Nanobody designs against a Hericiaceae lectin

Target lectin: MAYTMNVRVYQRNTSDWYNLIEKAVYSEASWGLAFDEHVLRMTGSGTSGTLRFVNAAGNYFIVALGVHNYKPWLDIAIDLGPTDTCVKTHPEWYTDGTQRAEARWSQWNTVDRKDGKGATLNTYITKEADHQYWVNIVIG

Starting nanobody (VHH): QLQLVESGGGLVQAGGSLRLSCTASGSVASMGWFRQGPGKEREFVAYISWLTGSTYYADSVKGRFTISRDNAKNTLYLQMNSLKSEDTAVYYCAAETVSRRGADVWGKGTRVTVSS

Modelled complex:
């Protein structure tokens, strides 16, 4: 059963701009674009994608989203260094006993983070219909 | 082929207690409980790390339900106390194997009915 997550990115602090620099997937999934949305297409439950952002100061974060047990989950990994890529970090959501595994198993659909440098990061599902989900990422 | 068999469901009065069990036929990496109430979508209840024993709970059951494991019996438990009518549901055990993370393996469920 296929799933789609349509992701929009909003940035409120134009003086501290974040660029999307990496995308990755776990299992049978792919990223695409449709207008102003990043589209994660997933062939079934047990799949996920990650998006990695950085600002000019070298502050990194990763948004993770996927489907676990037929329901979506979201998380944000903060306070990352330049070598904490999506490829390196994505497996941590599938590592037993971690807080990231908690987000996936608990199917968190709203996540708020404040990193060590004061950046405010939010991600949440705004709409769902027929295995399609709309997700906002709000930076600032 | 991993199999999960739930047991322990039944009829109980509000305020009462039940203990659910789920036995896995093979190696598991992590296990959890989900439930589906009448006319509702299946929802997360509780999760336990098989390696560390760390637990997580849905807000609606925190303080009333306790998830636990017995590694020697390859068995997952859910102790449900202070039961409410809202807890009426089919309870499903779910697991991930060591070799296939992310893939959903489900039991057939056990019915819990909480009467007022």
């Amino acid at each position: 059963m296929a799933y789609t997550m349509n992701v929009r990115v909003y940035q409120r602090n134009t003086s501290d701009w974040y660029n999307l620099i990496e995308k990755a997937v776990y299992s049978e999934a792919s990223w695409g674009l449709a207008f102003d949305e990043h589209v994660l297409r997933m062939t079934g439950s047990g799949t996920s994608g990650t998006l990695r952002f950085v600002n000019a100061a070298g502050n990194y974060f990763i948004v993770a989203l996927g489907v676990h047990n037929y329901k979506p989950w979201l998380d944000i990994a903060i306070d990352l260094g330049p070598t904490d890529t999506c490829v390196k970090t994505h497996p941590e959501w599938y590592t037993d006993g971690t807080q990231r595994a908690e987000a996936r198993w608990s199917q968190w659909n709203t996540v708020d983070r404040k990193d060590g440098k004061g950046a405010t990061l939010n991600t949440y599902i705004t709409k769902e219909a027929d295995h399609q989900y709309w997700v906002n990422i709000v930076i600032g | 082929q991993l199999q999960l068999v739930e047991s322990g469901g039944g009829l109980v009065q509000a305020g009462g207690s039940l203990r659910l069990s789920c036995t896995a036929s093979g190696s598991v990496a992590s296990m959890g409980w989900f439930r589906q109430g009448p006319g509702k979508e299946r929802e997360f209840v509780a999760y336990i790390s098989w390696l560390t024993g760390s637990t997580y709970y849905a807000d609606s059951v925190k303080g009333r339900f306790t998830i636990s494991r017995d590694n020697a019996k390859n068995t997952l438990y859910l102790q449900m106390n202070s039961l409410k009518s809202e807890d009426t549901a089919v309870y499903y055990c779910a697991a991930e194997t060591v070799s296939r993370r992310g893939a959903d393996v489900w039991g057939k469920g056990t019915r819990v009915t909480v009467s007022s």

The site takes in the target's T95–T98 loop, helical residues including Y94, R104 and W105, and a patch formed by S45, G46 and H68–K71. Numbering runs sequentially along each chain, with no antibody scheme. All structures and binding effects here are computed, and none is measured.

Design 1 makes S49→G and D104→E in the starting binder. S49 hydrogen-bonds to target D96, while D104 rests against target N69 and bonds to its backbone. With these changes, predicted affinity rises, and this becomes the best design so far. E104 keeps the N69 contacts and adds hydrogen bonds to target S45, H68 and the G46 backbone. G49 only grazes target D96, but the backbone of binder T52 now bonds to that aspartate. The extra methylene probably brings the carboxylate within reach of more donors, though neither change is tested alone.

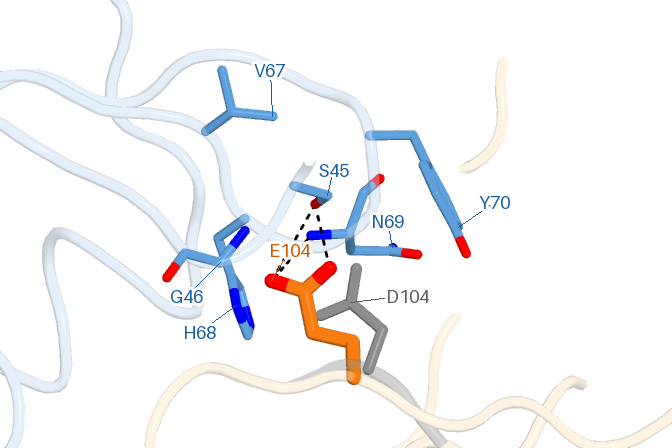
Binder D104→E beside target S45, G46, H68 and N69, with the old side chain gray, the new one orange and the target's residues blue. Throughout, dashed lines are the polar contacts of just the one model drawn; the description keeps to bonds found in a majority of the models.

Design 2 adds Y47→P, G49→Y, S54→I and E104→Q to design 1. Y47 lies against target A101 and W105, G49 and S54 skim target D96 and G97 respectively, and E104 holds its new hydrogen bonds. The modelled complex seems far more loosely bound. No reliable pose emerges, so the loss of an aromatic ring and of a charge are only candidate causes.

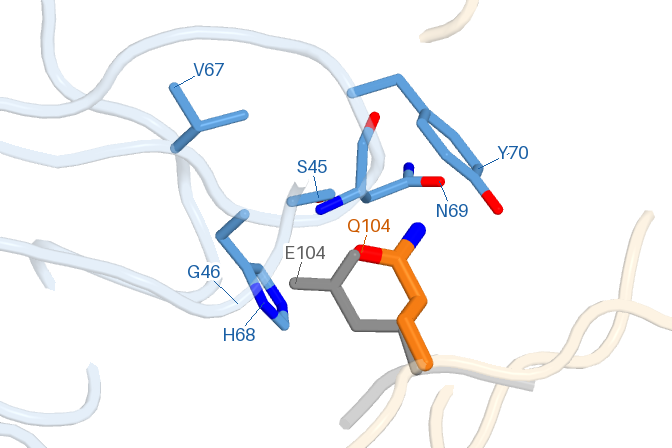
Binder E104→Q, overlaid on the earlier pose, near target S45, H68 and N69.

Design 3 tries T52→N and Y56→E on design 1. The T52 backbone bonds to target D96, and Y56 bonds to the target's G97 backbone and leans on its E102. Predicted binding trails far behind the best design so far, and the binder's placement is uncertain. A glutamate near target E102 may replace packing with charge repulsion.

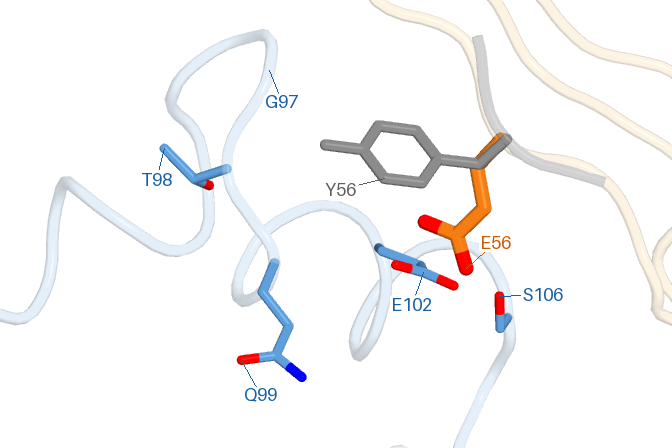
Binder Y56→E, overlaid on the earlier pose, near target G97, T98 and E102.

Design 4 combines E96→R, R101→S, G102→L and E104→Y. Binder E96 forms a salt bridge with target R104, R101 hydrogen-bonds to target Y26 and Y94, G102 brushes the site, and E104 bonds to target S45 and H68. As a result of these changes, much predicted affinity is lost. There is no dependable structure, but a positive charge facing target R104 is a plausible contributor.

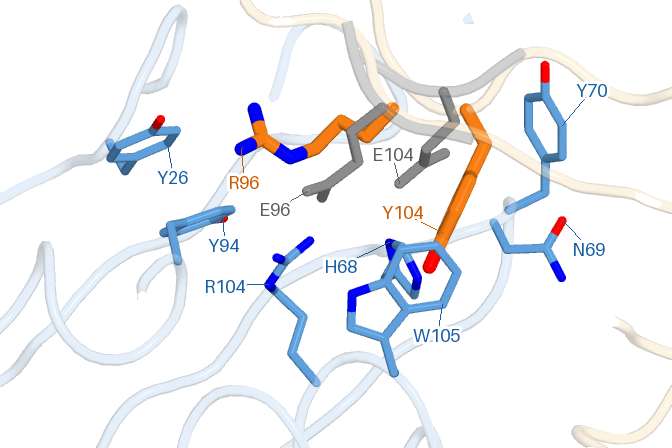
Binder E104→Y and E96→R, overlaid on the earlier pose, near target H68, N69, R104 and W105.

Design 5 makes Y47→T and G49→D, replacing the ring against target A101 and W105 and the glycine beside target D96. The pair weakens the predicted interaction. The binder settles differently, with T47 bonding to target N69 and touching Y70, and D49 bonding to target H68. Lost packing, or repulsion between the new aspartate and target D96, may disfavor the earlier pose.

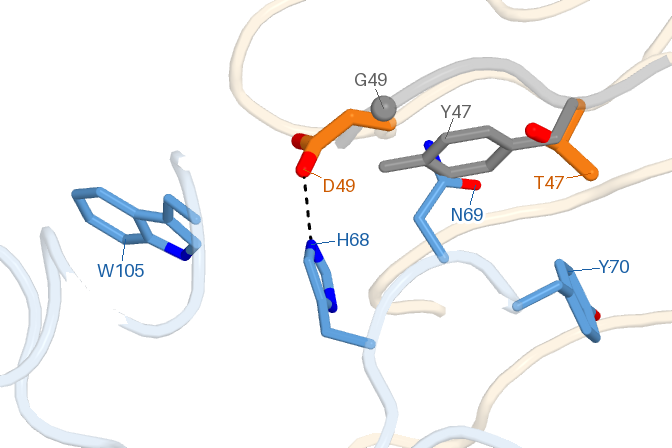
Binder Y47→T and G49→D near target H68, N69, Y70 and W105, with the old binder overlaid on the new pose.

Design 6, still built on design 1, pairs Y56→R with E96→R. Y56 contacts target G97 and E102, and E96 contacts target R104 and W105. Computed affinity falls sharply, leaving no trustworthy pose. As in design 4, reversing the charge of a salt-bridge partner is a suspect, but the tyrosine is lost too.

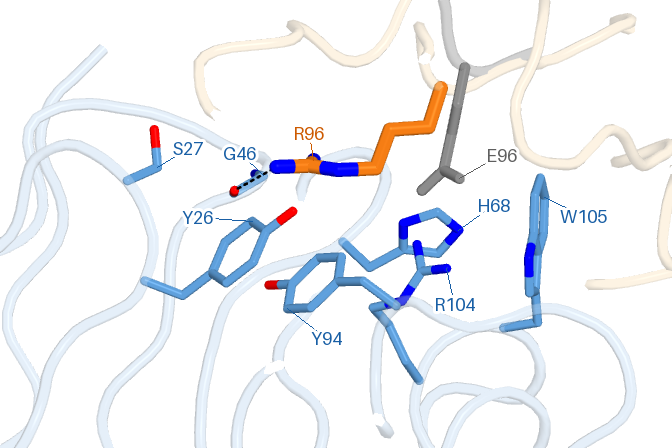
Binder E96→R near target H68, Y94, R104 and W105.

Design 7 makes M31→S and G49→H, where the old residues lightly touch target W105 and D96 respectively. The modelled complex seems much more loosely bound, and its geometry is unresolved. Such faint contacts do not explain the drop, although histidine may be too bulky for position 49.

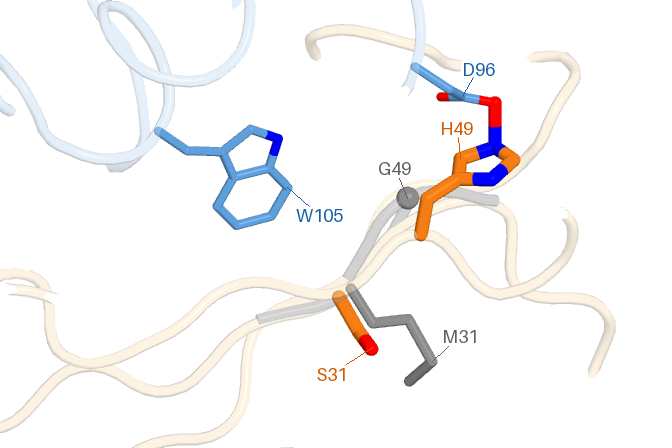
Binder G49→H and M31→S near target D96 and W105.

Design 8 tries Y56→K and E104→Y. Y56 sits against target G97 and E102, and E104 bonds into the patch around target S45. Predicted binding falls far short of design 1. No pose is convincing, but a bulky phenol seems unlikely to reproduce the carboxylate's hydrogen bonds, and lysine lacks the flat face of Y56.

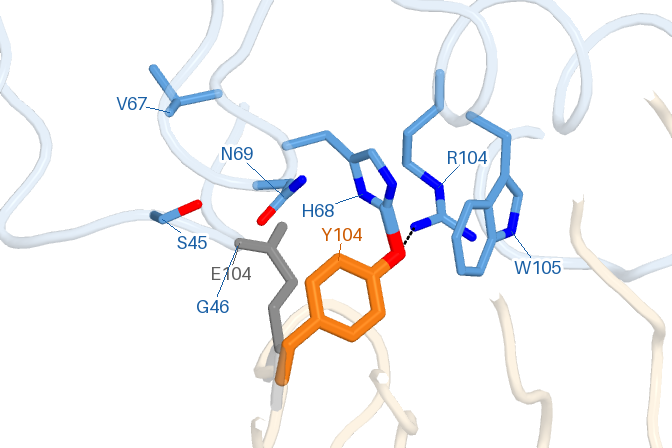
Binder E104→Y near target S45, G46, H68 and N69.

Design 9 brings in M31→F, W50→R, A94→F and R101→F. M31 skims target W105 and A94 sits against it, the W50 backbone bonds to target D96, and R101 bonds to target Y26 and Y94. A great deal of predicted affinity is lost. The new rings may crowd target W105, though there is no reliable structure to check.

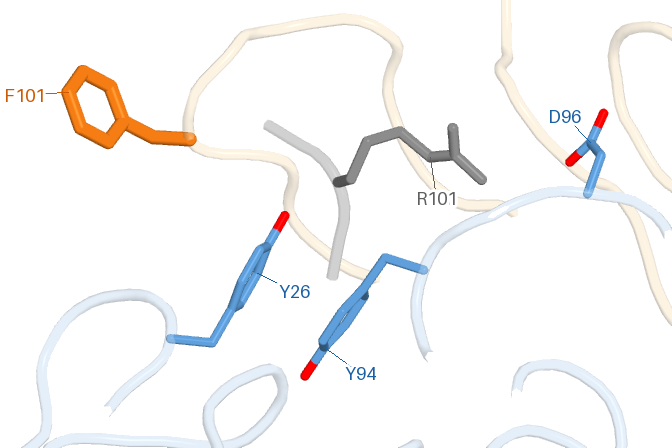
Binder R101→F, overlaid on the earlier pose, near target Y26, Y94 and D96.

Design 10 makes S30→M and S54→N. S30 bonds to target D96 and rests on W105, while S54 just reaches target G97. These changes leave the predicted interaction about as strong as before. M30 lies against target Y94, D96 and W105 without the hydrogen bond, and N54 bonds to the target's G97 backbone. Gains and losses may cancel, and design 1 remains the best design so far.

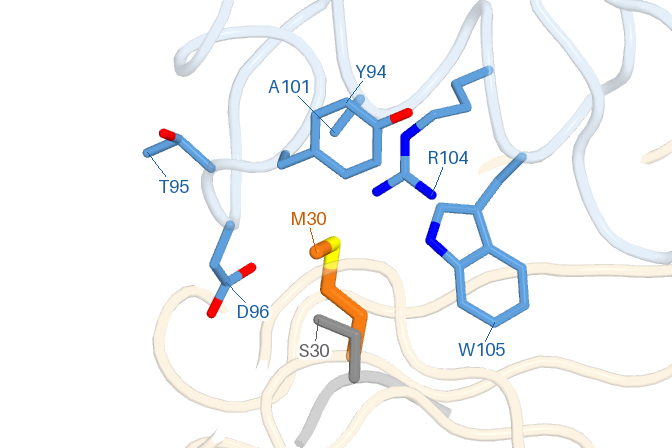
Binder S30→M near target Y94, D96 and W105.

Design 11 combines E96→N, V98→R, G102→D and E104→D. E96 pairs with target R104, V98 has no lasting contact, G102 grazes target S45, G46 and Y94, and E104 bonds to target S45 and H68. Predicted affinity falls steeply, with no settled pose. Neutralizing one glutamate and shortening the other could undo both sets of polar contacts.

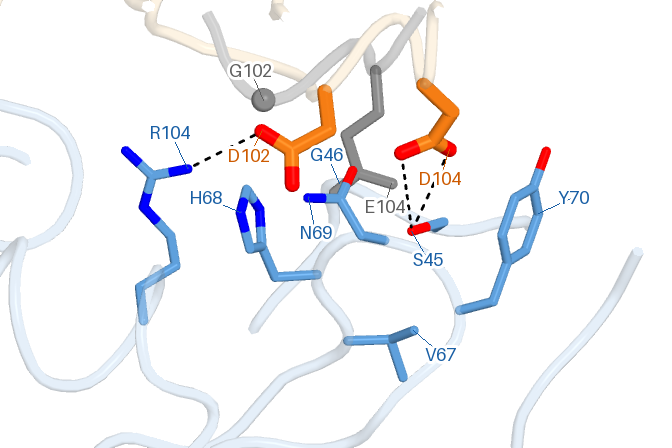
Binder E104→D and G102→D near target S45, G46, H68 and R104.

Design 12 makes E96→S and E104→D, changing only the glutamates that face target R104 and the S45 patch. The computed complex seems far more loosely bound and cannot be placed with confidence. This suggests that at least one glutamate matters greatly. The starting binder has a defined pose with D104, which tilts suspicion toward the lost salt bridge.

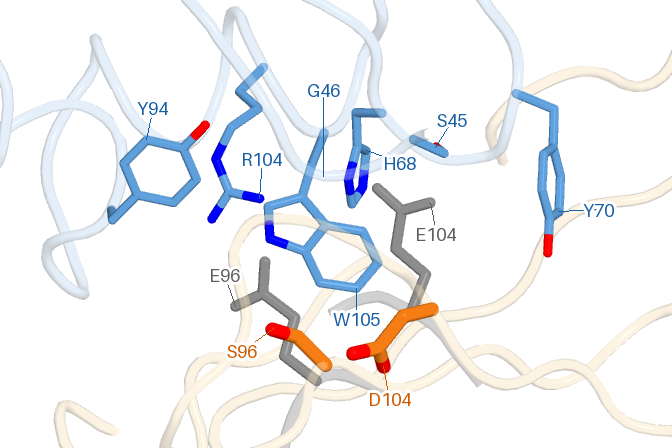
Binder E104→D and E96→S, overlaid on the earlier pose, near target S45, H68, R104 and W105.

Design 13 tries M31→I and E104→T. M31 has slight contact with target W105, and E104 bonds to target S45, G46, H68 and N69. Predicted binding trails design 1 by a wide margin, and no clear pose forms. Threonine is short and uncharged and probably cannot span that patch, though the isoleucine may also contribute.

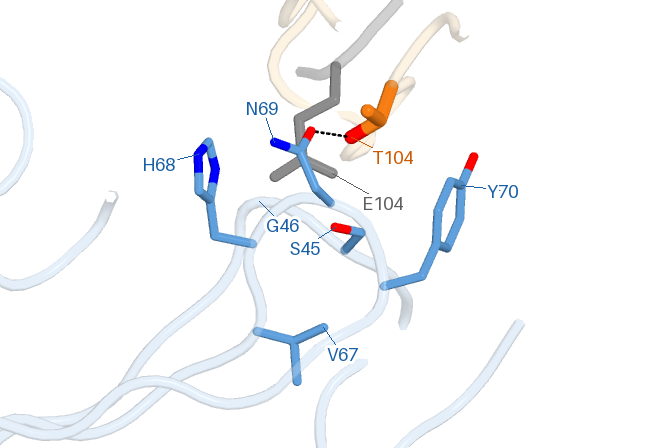
Binder E104→T near target S45, G46, H68 and N69.

Design 14 makes S30→H and R101→P. S30 contacts target D96 and W105, while R101 bonds through its backbone to target Y26 and also bonds to and lies against target Y94. Much predicted affinity is gained, making this the best design so far. H30 bonds to the target's Y94 backbone and nestles against its T95, D96 and W105. P101 only brushes target Y26, and binder Y56 gains contact with target T98. Histidine may suit the spot by offering both packing and a hydrogen bond, unlike the methionine of design 10, and proline may stiffen its loop. Their shares cannot be separated.

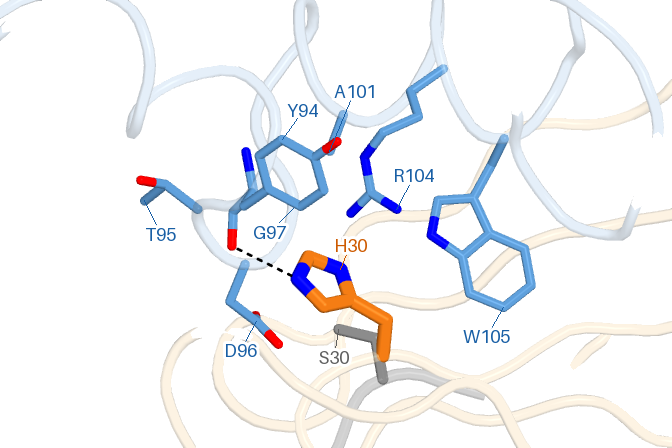
Binder S30→H near target Y94, T95, D96 and W105.

Design 15 adds L51→S, S54→T, T97→L and V98→A to design 14. L51 touches target D96 and bonds to it through the backbone, S54 rests on target G97, and T97 and V98 make no steady contact. The changes strengthen the predicted interaction and are kept. S51 retains the backbone bond and adds a side-chain bond to target D96, a plausible source of the gain, though not an isolated one. T54 still meets target G97, L97 and A98 form no lasting contact, and binder Y56 loses its contact with target T98.

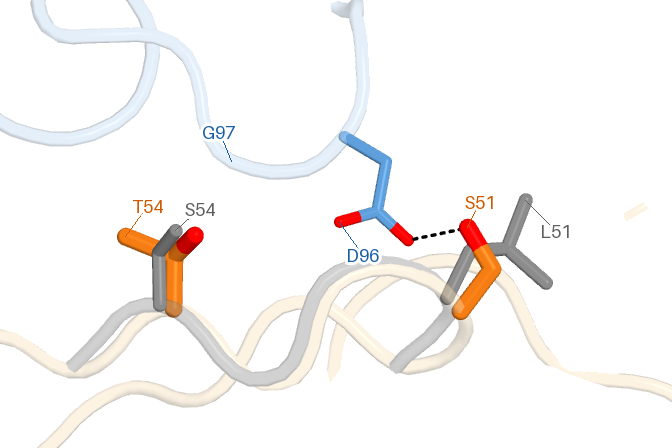
Binder L51→S and S54→T near target D96 and G97.

Design 15 is the best overall and is predicted to bind far better than the start. It carries S30→H, S49→G, L51→S, S54→T, T97→L, V98→A, R101→P and D104→E, and its interface is modelled with confidence.

Final sequence: QLQLVESGGGLVQAGGSLRLSCTASGSVAHMGWFRQGPGKEREFVAYIGWSTGTTYYADSVKGRFTISRDNAKNTLYLQMNSLKSEDTAVYYCAAELASRPGAEVWGKGTRVTVSS

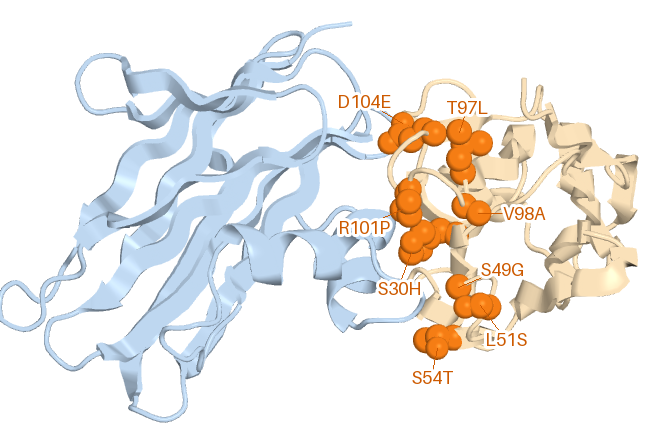
The whole final complex, with the target pale blue, the binder pale orange and the side chains that differ from the start as orange spheres.

The predictions favor a binder that surrounds target W105, here with H30, F34, F44, Y47 and a small A94, and that offers target D96 hydrogen bonds from the backbone of positions 50–52 and the hydroxyls of S51 and T52. They favor glutamate at binder position 96 for target R104, and at position 104 for the patch around target S45, G46 and N69. Histidine at 30 together with proline at 101 is strongly favored, and the better designs keep tyrosine at 56 against target E102. They disfavor replacing either glutamate, giving up the tyrosines at 47 and 56, or putting a bulky or acidic residue at 49. Every design changes several residues at once, so each single-position preference remains an inference.